# Designing a minibinder against an Enterobacter glycosyltransferase

The target is a glycosyltransferase from the Enterobacter cloacae complex; the sequence used may be only one domain of it.

Target sequence: MNILTIPSWYPNPKLKTQGLFFRDQALALSKKHNVDVIYCHRGTAFYNKKYNDNGLNTYFWGYRLRAGKYIGMLIRILVFIAMYIKYQKNKKVDVIHCHSVAFNQDGSAGIAGVIIGKIFSKPVIITEHATVFRAKIIVTLKRK

Starting minibinder, 70 residues: SERRREFIVKDEDGRLYRVTITRYSEDDDTVEVDIEELDGSSDPGRSPEARSLSEFVAHIEAILRYLEEQ

Computed backbone of the complex, before any changes:
Amino acid sequence: MNILTIPSWYPNPKLKTQGLFFRDQALALSKKHNVDVIYCHRGTAFYNKKYNDNGLNTYFWGYRLRAGKYIGMLIRILVFIAMYIKYQKNKKVDVIHCHSVAFNQDGSAGIAGVIIGKIFSKPVIITEHATVFRAKIIVTLKRK
Amino acid sequence: SERRREFIVKDEDGRLYRVTITRYSEDDDTVEVDIEELDGSSDPGRSPEARSLSEFVAHIEAILRYLEEQ
Repeated sequence: MNILTIPSWYPNPKLKTQGLFFRDQALALSKKHNVDVIYCHRGTAFYNKKYNDNGLNTYFWGYRLRAGKYIGMLIRILVFIAMYIKYQKNKKVDVIHCHSVAFNQDGSAGIAGVIIGKIFSKPVIITEHATVFRAKIIVTLKRK
Repeated sequence: SERRREFIVKDEDGRLYRVTITRYSEDDDTVEVDIEELDGSSDPGRSPEARSLSEFVAHIEAILRYLEEQ
């Protein structure tokens, strides 16, 4: 299967240890599936980078935005959607995998994943990380 | 009407997981997923991080099988 993962945070030039857990999860899935990563990071200098990370094709977009929390979240959702639109032109997506985060984090990645899944009719898996080892996953099933 | 599907998933080390996928309504596009390691005897050489990663992979594999059945 072709899995596109949309993490809420990820290793970046300012903090290379941020989100290593999500990277390790994507790498583990890539042993049996084709896994690509889309990530946008608010608070870095503007740049757009594609790189291969031990088999993970990673699409990284950094930007800086001087705005309030809610406008910043909305813009990040739109950036994720724009990245997906560009990505899907040349890549097949069978399943979108998002990470849901607790109330103490920006939820824009999970929200963007759900919106993308509805617009492009793709199943979405949301992994919850705020609780104990047993994860509750809400899957939006594809409809045609 | 509530519908359940159970999957048995084996990790790379031979550990077995029961993954239960529950759909509470035919009108609902979402499912809930629960995972339980079968015979989860203590393994003193296994880190919590390795267990967490193994459980993550197992529940994704079960969900992928479920989606292929749909």

Every structure and every binding outcome below is a computed prediction from modeled complexes of target and binder, not a measurement.

## Strand 3 and the long helix

What happens if a strand residue that doesn't touch the target turns polar? The first mutant carries one substitution, I35->S, in the binder's strand 3. I35 has no steady contact with the target, so a greasy side chain gives way to a small polar one away from the interface.

Prediction: the mutant outperforms the starting design in silico and becomes the parent. S35 doesn't touch the target either. The model does show new contacts elsewhere: binder V33 forms a backbone-to-backbone hydrogen bond with target I137, and binder S52 hydrogen-bonds to the backbone of target F133. Why a change at position 35 should bring these is not clear from the contacts.

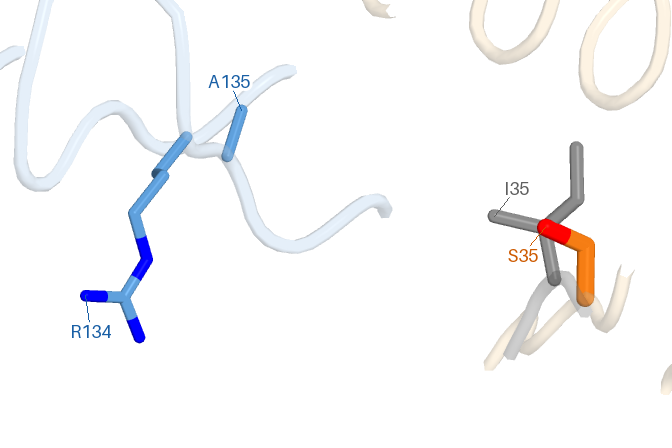
I35->S on the binder, with the old side chain in gray, the new one in orange and target residues R134 and A135 in blue. The close-ups each come from a single predicted structure, whose polar contacts are dashed; some don't hold up in repeat predictions, and the text doesn't count them.

Can the binder trade a salt bridge for new contacts along its helix? This mutant combines E32->A in strand 3 with H59->E and L64->F in helix 1. In the parent, E32 pairs with target K136, H59 rests against target I137, and L64 sits against target M1 and H33.

Prediction: the mutant underperforms the parent in silico, and the parent stays. F64 reaches further, adding target I3 and V95, and E59 gains a salt bridge with target R134. But A32 has no charge to offer K136 and only grazes I137. Losing that charge pair may outweigh the gains, though the three substitutions can't be separated here.

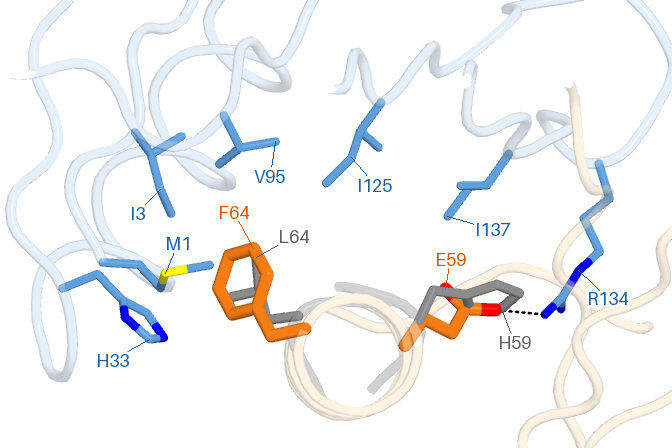
L64->F and H59->E on the binder, beside target residues M1, I3, H33, V95, I125, R134 and I137.

Does an aromatic ring suit the start of the helix? The substitutions are D28->F in a loop, and E49->F and F56->T in helix 1. D28 has no steady contact. E49 lies against target F21 and F133 but also close to target D24, which shares its negative charge. F56 covers target Q25, L29 and H97.

Prediction: this mutant is predicted to bind worse, so the parent is kept. F49 still lies against F21 and F133, and the clash of like charges is gone. T56, however, keeps only Q25. The smaller side chain at 56 probably costs some hydrophobic contact, but the blame can't be assigned to one substitution.

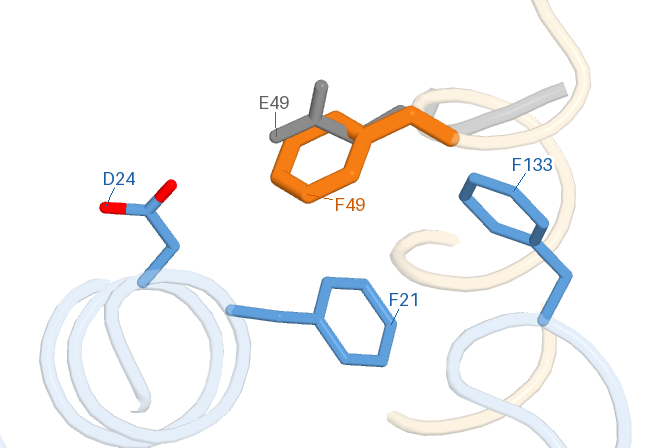
E49->F on the binder, beside target residues F21, D24 and F133.

## The acidic loop and the middle of the helix

How much does the length of an acidic side chain matter? The only substitution is E12->D, in a binder loop where E12 makes a salt bridge with target K31. Aspartate carries the same charge on a shorter side chain.

Prediction: the change is predicted to be harmless, with binding about level with the parent, which stays in place. D12 keeps the salt bridge with K31. The likely reason is simply that the negative charge is preserved.

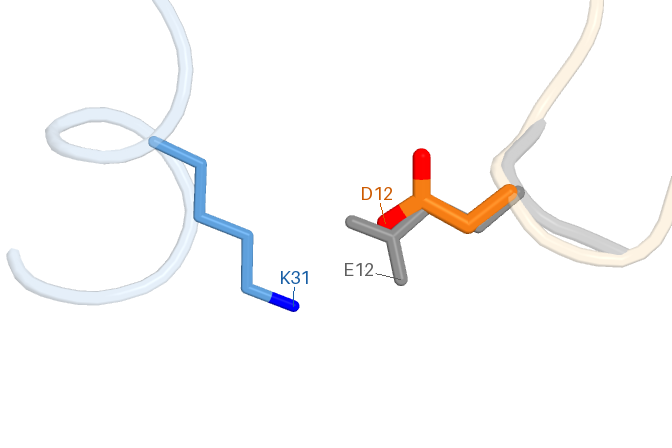
E12->D on the binder, beside target residue K31.

What does H59->E do by itself? This substitution was part of the earlier trio. Here it stands alone, replacing a helix residue that rests against target I137.

Prediction: the mutant performs about as well as the parent, which is retained. E59 still touches I137. Since this substitution is harmless alone, the earlier trio's predicted weakness more likely comes from E32->A, L64->F or the combination.

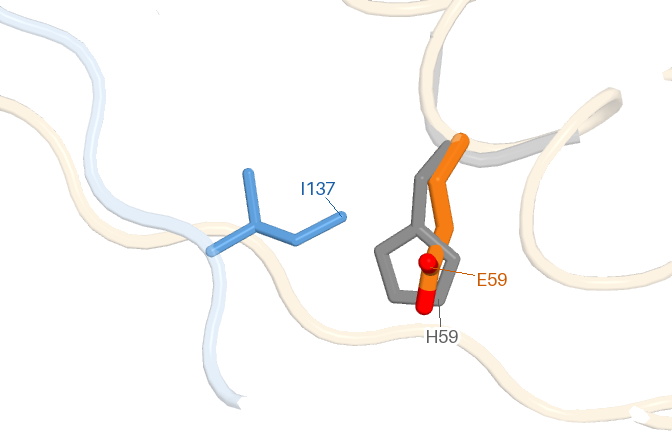
H59->E on the binder, beside target residue I137.

Can the helix carry charge where it now carries greasy side chains? The mutant has R23->F in a loop, plus I63->E and L67->R in helix 1. R23 touches target L141, I63 lies against target I125 and V139, and L67 meets target P123.

Prediction: binding is predicted to be far weaker, and the parent stays. The model can't settle on a reliable placement of this binder, so there are no new contacts to read. A plausible reason is that I63->E and L67->R put charges against hydrophobic target residues, but R23->F changes at the same time.

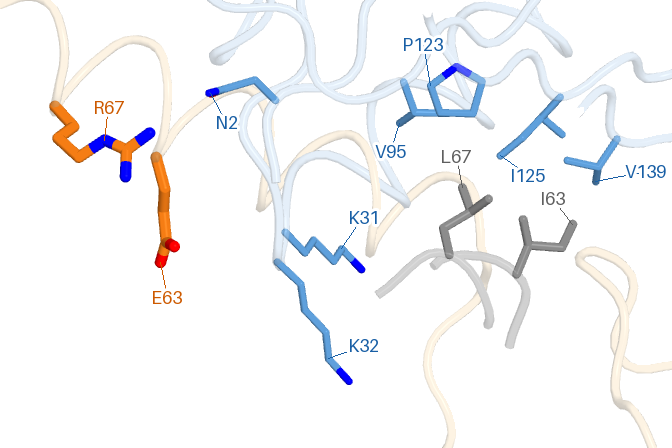
L67->R and I63->E on the binder, laid onto the earlier design's pose, beside target residues N2, K31, K32, V95, P123, I125 and V139.

## The strand edge, the nearby loop and the helix's last turns

Do bulkier side chains at the strand and mid-helix fill the interface better? This mutant joins V33->I in strand 3 with E49->T and H59->W in helix 1. V33 touches target I137 and shares a backbone hydrogen bond with it. E49 lies against target F21 and F133, near D24, and H59 rests on I137.

Prediction: the mutant is predicted to bind far worse than the parent, which is kept. W59 adds target A135, and I33 still touches I137, but the backbone bond at 33 disappears. T49 reaches only F21, and binder S52 loses its contacts with F133. The weaker hold on F133 may contribute, yet the contacts don't fully explain so large a drop.

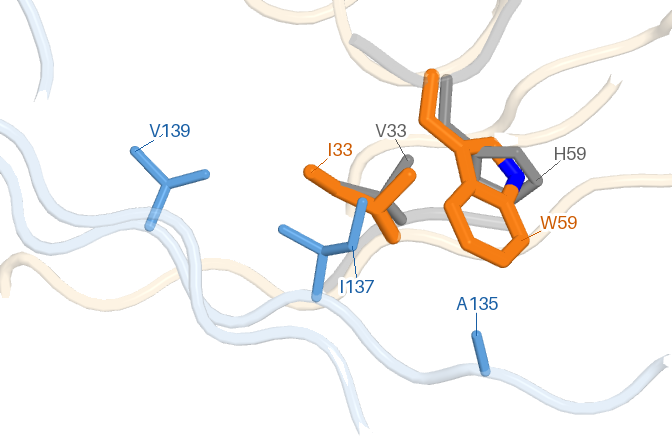
V33->I and H59->W on the binder, beside target residues A135, I137 and V139.

What if the loop's acidic residue becomes basic? The substitutions are D28->W and D29->R in the loop, and I60->V in helix 1. D28 has no steady contact. D29 forms a salt bridge with target R143 and a backbone hydrogen bond with target L141. I60 sits against target L29 and I125.

Prediction: the mutant underperforms in silico, leaving the parent unchanged. R29 now touches only L141, W28 just brushes target K118, and the shorter V60 loses I125. Swapping a negative charge for a positive one beside R143 is a likely source of trouble, though I60->V may also contribute.

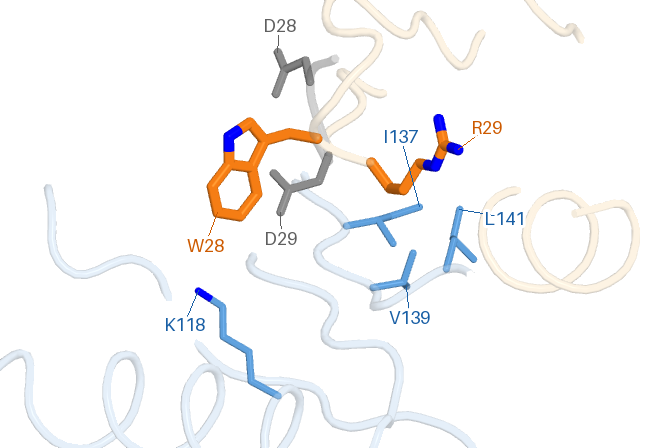
D29->R and D28->W on the binder, with the old binder laid onto the new pose, beside target residues K118, I137, V139 and L141.

Would a hydrophobic residue near the helix's end be welcome? The single substitution is E68->L. E68 touches target M1, itself a hydrophobic residue, so leucine looks like a reasonable match on paper.

Prediction: the substitution is predicted to be very harmful, and the parent remains. The model finds no trustworthy placement for the complex. The known contacts don't explain this, since nothing about M1 rules out a leucine.

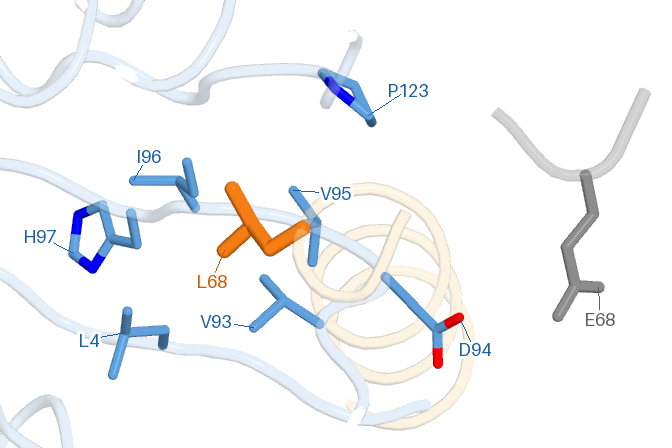
E68->L on the binder, laid onto the earlier design's pose, beside target residues L4, V93, D94, V95, I96, H97 and P123.

## The first turns of the helix

Can the start of the helix use a residue that is both aromatic and polar? The mutant carries E49->Y, S52->A and L53->I, all in helix 1. E49 sits by target F21, F133 and the like-charged D24. S52 hydrogen-bonds to the backbone of F133, and L53 lies against target Q25 and A28.

Prediction: the mutant is predicted to bind better and becomes the new parent. Y49 touches F21, D24 and F133, and hydrogen-bonds to both D24 and the backbone of target L20. A52 now meets F21 and F133, while I53 reaches F21, D24 and Q25. Tyrosine plausibly helps by replacing a charge that repels D24 with a ring and a hydroxyl, but the three substitutions arrive together and share the credit.

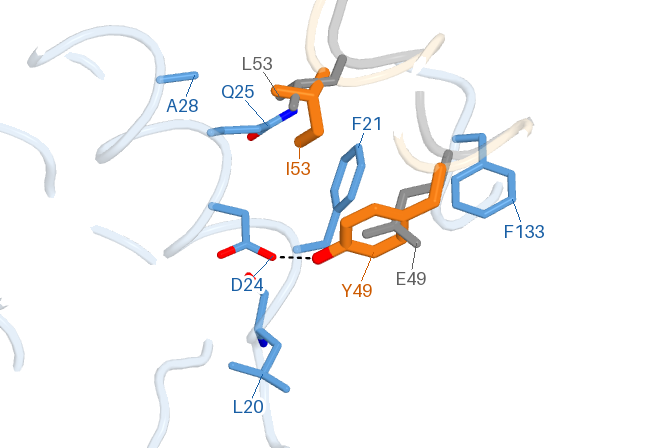
E49->Y and L53->I on the binder, beside target residues L20, F21, D24, Q25, A28 and F133.

Is a larger ring at position 49 an advantage? This mutant pairs Y49->W with L64->H and L67->R, all in helix 1. Y49 makes the contacts just described, L64 now touches target H33, and L67 touches target P123.

Prediction: the trio is predicted to diminish binding strongly, and the parent is kept. W49 still contacts F21 and F133 and hydrogen-bonds to D24, but it loses the bond to the backbone of L20. H64 shifts to target M1, and R67 stays against P123. More polar side chains at 64 and 67 may suit these neighbors poorly; the tryptophan's own effect is unknown.

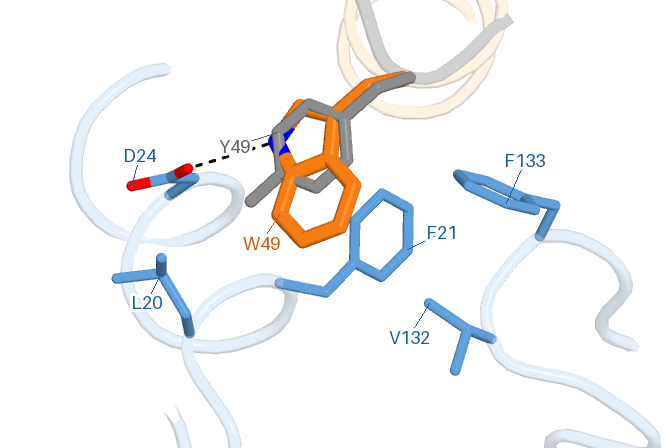
Y49->W on the binder, beside target residues L20, F21, D24, V132 and F133.

Does H59->E behave differently in this new parent? It is again the only substitution. H59 now makes only slight contact with target I137.

Prediction: it is again predicted to be harmless, about level with the parent, which stays. E59 touches I137 a little more firmly, while Y49 loses its hydrogen bond to the backbone of L20. The model appears tolerant of either residue at this position.

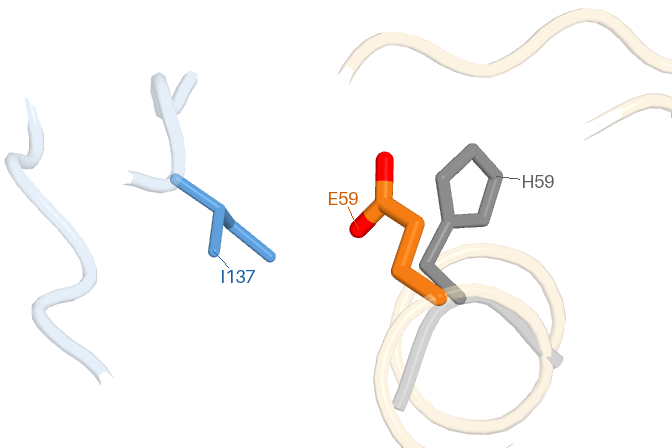
H59->E on the binder, beside target residue I137.

## The 29 loop and the helix face

Can the loop take a large ring while the helix becomes more polar? The substitutions are D29->W in the loop, and F56->N and L64->T in helix 1. D29 pairs with target R143, F56 covers target Q25, L29 and H97, and L64 touches target H33.

Prediction: the mutant is predicted to bind more weakly, so the parent remains. W29 touches target T140 but loses the salt bridge, N56 keeps only Q25, and T64 touches target M1 instead of H33. Binder V31 and V33 also lose backbone hydrogen bonds with target V139 and I137. Less charge pairing and less hydrophobic contact both fit the result, without singling out one substitution.

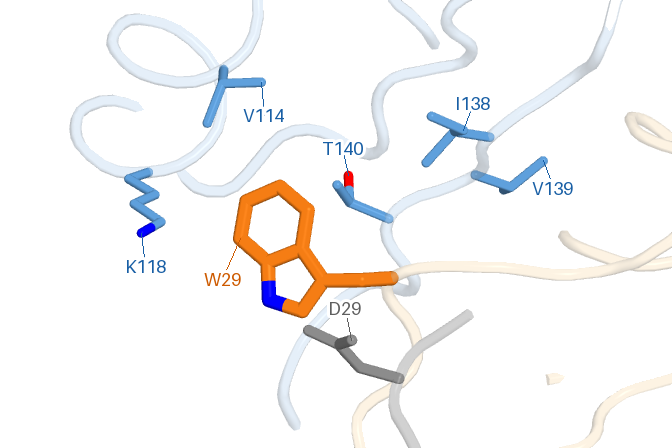
D29->W on the binder, with the old binder laid onto the new pose, beside target residues V114, K118, I138, V139 and T140.

What if three positions get longer or larger side chains at once? The mutant has V33->M in strand 3, and V57->M and E61->Y in helix 1. V33 touches and backbone-bonds target I137, V57 lies against target A28 and L29, and E61 hydrogen-bonds to target H33.

Prediction: the mutant performs far worse in silico, and the parent is kept. M33 and M57 touch the same target residues as before, but the backbone bond at 33 is gone. Y61 moves to target L29 and K32, giving up H33. The lost hydrogen bonds may matter, though which substitution does most harm is unresolved.

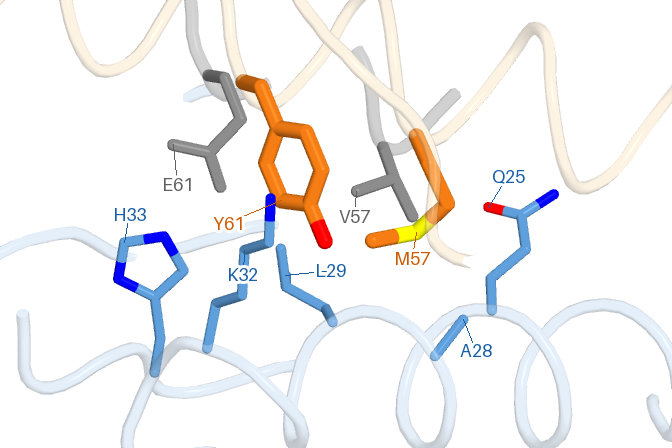
E61->Y and V57->M on the binder, beside target residues Q25, A28, L29, K32 and H33.

Will position 53 accept a polar side chain? I53->N in helix 1 comes with V33->W in strand 3 and H59->M in helix 1. I53 lies against target F21, D24 and Q25, V33 touches and backbone-bonds I137, and H59 makes slight contact with I137.

Prediction: binding is predicted to be far weaker, and the parent stays. N53 only skims its target neighbors, W33 loses the backbone bond, and M59 settles on I137. Y49 also loses its contacts with D24 and F133. Asparagine is a poor stand-in for isoleucine beside F21, which may be part of the reason.

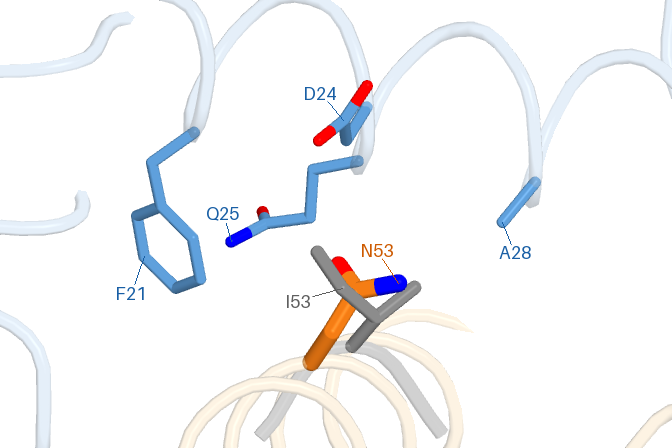
I53->N on the binder, beside target residues F21, D24, Q25 and A28.

Can longer or larger hydrophobic residues extend the helix's contact? This mutant combines S42->G in a loop with I60->M and E68->F in helix 1. S42 has no steady contact, I60 lies against target L29 and I125, and E68 touches target M1.

Prediction: the mutant outperforms the parent in silico and takes its place. M60 adds target H97 to its neighbors, and F68 spans M1, V95 and P123. Binder D13 also gains a salt bridge with target K31, while D29 and V31 lose backbone bonds to L141 and V139. Greater hydrophobic contact is the likeliest reason, with credit shared among the three substitutions.

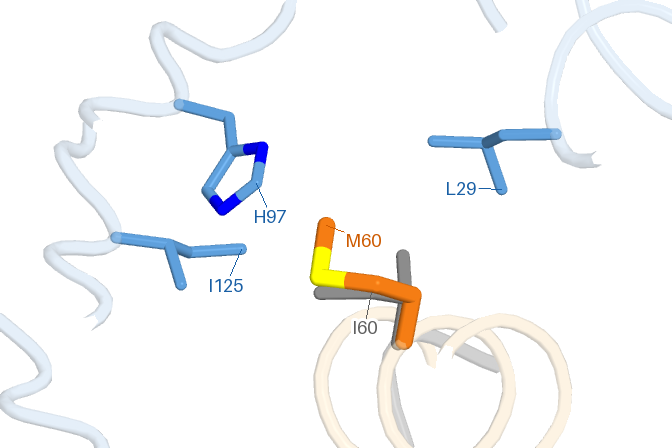
I60->M on the binder, beside target residues L29, H97 and I125.

## From the K31 loop to the end of the helix

What does positive charge do at two contact points? The substitutions are E12->K in a loop, and A52->M and M60->K in helix 1. E12 sits against target A28 and K31, A52 touches target F21, and M60 lies among target L29, H97 and I125.

Prediction: the mutant is predicted to bind far worse, and the parent remains. No reliable placement emerges from the model. K12 would face the like charge of K31, and K60 would bring charge to a largely hydrophobic patch; either could be responsible, as could the larger side chain at 52.

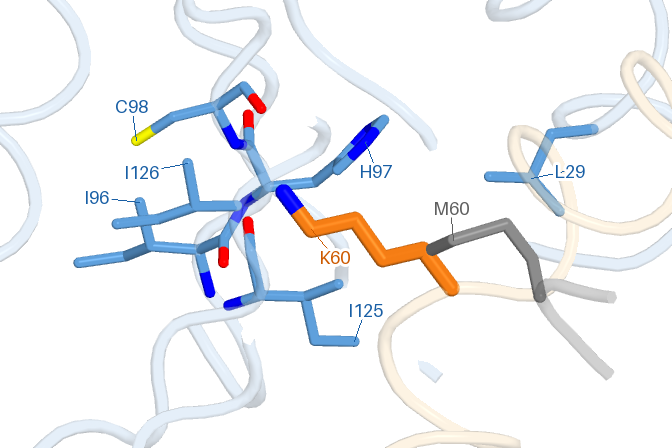
M60->K on the binder, laid onto the earlier design's pose, beside target residues L29, I96, H97, C98, I125 and I126.

How much does the ring at position 56 contribute? F56->G in helix 1 comes with E26->P in a loop and R65->Q in the helix. F56 touches target Q25, L29 and H97; E26 and R65 have no steady contact.

Prediction: the trio is predicted to be harmless overall, about level with the parent, which is kept. G56 only just reaches Q25, and the other two new residues stay clear of the target. The lost contacts would suggest a penalty, and nothing in the model explains its absence. F56 may matter less than it appears, or the other substitutions may compensate.

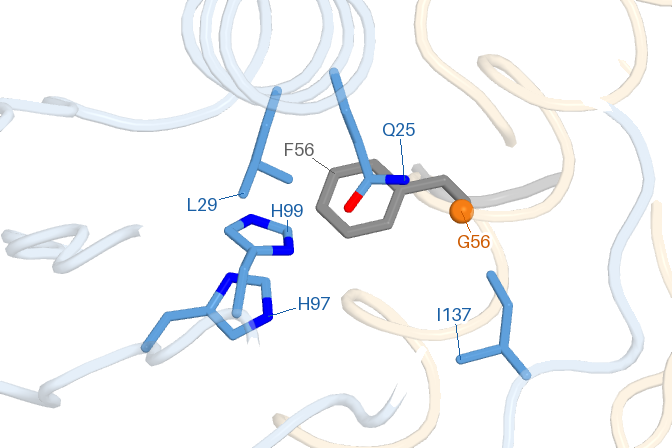
F56->G on the binder, beside target residues Q25, L29, H97, H99 and I137.

Can the helix's end carry opposite charges? The mutant has D29->V in the loop, and L64->R and L67->D in helix 1. D29 now shares a backbone hydrogen bond with target V139. L64 touches target M1 and H33, and L67 lies against target I125, V139 and L141.

Prediction: the mutant is predicted to be much weaker than the parent, which stays. Again the model gives no dependable placement. Charges at 64 and 67 probably fit badly among these mostly hydrophobic neighbors, but D29->V can't be cleared of blame.

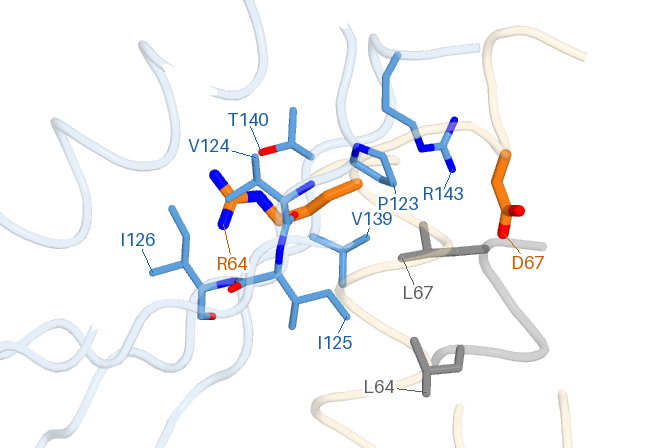
L64->R and L67->D on the binder, laid onto the earlier design's pose, beside target residues P123, V124, I125, I126, V139, T140 and R143.

## What this target wants from a binder

The overall best design is the current parent, the one that gained S42->G, I60->M and E68->F. It also carries I35->S, E49->Y, S52->A and L53->I, and it is predicted to bind far better than the starting design.

Final sequence: SERRREFIVKDEDGRLYRVTITRYSEDDDTVEVDSEELDGSGDPGRSPYARAISEFVAHMEAILRYLFEQ

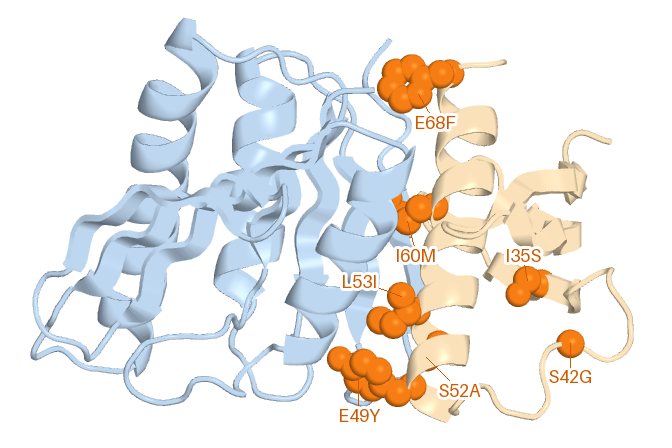
The whole final complex, with the target in pale blue, the binder in pale orange and the side chains that differ from the start as orange spheres.

The predictions favor a binder helix with a mostly hydrophobic face. Positions 53, 60, 63, 64 and 67 carry much of it, lying near target F21, L29, M1, I125 and V139. Isoleucine, leucine or methionine serve there in the best design, and every mutant that puts a charged or more polar residue at one of these positions is predicted to do worse, though always alongside other substitutions. Size matters too: the groups containing I60->V and L64->F also fall short.

Position 49 seems to suit tyrosine, which can meet target F21 and F133 while hydrogen-bonding to D24. Phenylalanine, threonine and tryptophan appear only in weaker groups, so their own effects remain uncertain. Position 68 calls for care: phenylalanine belongs to a successful trio, yet leucine alone is predicted to be very harmful.

Near target K31, the predictions favor acidic side chains at 12 and 13. Aspartate works as well as glutamate at 12, while lysine appears in a failed group. Keeping D29 near target R143, V33 beside I137 and E61 by H33 also looks prudent, since every group that changes them is predicted to bind worse.

Some positions allow more freedom. H59 can become glutamate at no predicted cost, and F56 gives mixed signals: threonine and asparagine sit in weaker groups, glycine in a neutral one. Above all, the predictions advise against putting charge into the hydrophobic helix face or positive charge beside K31 and R143.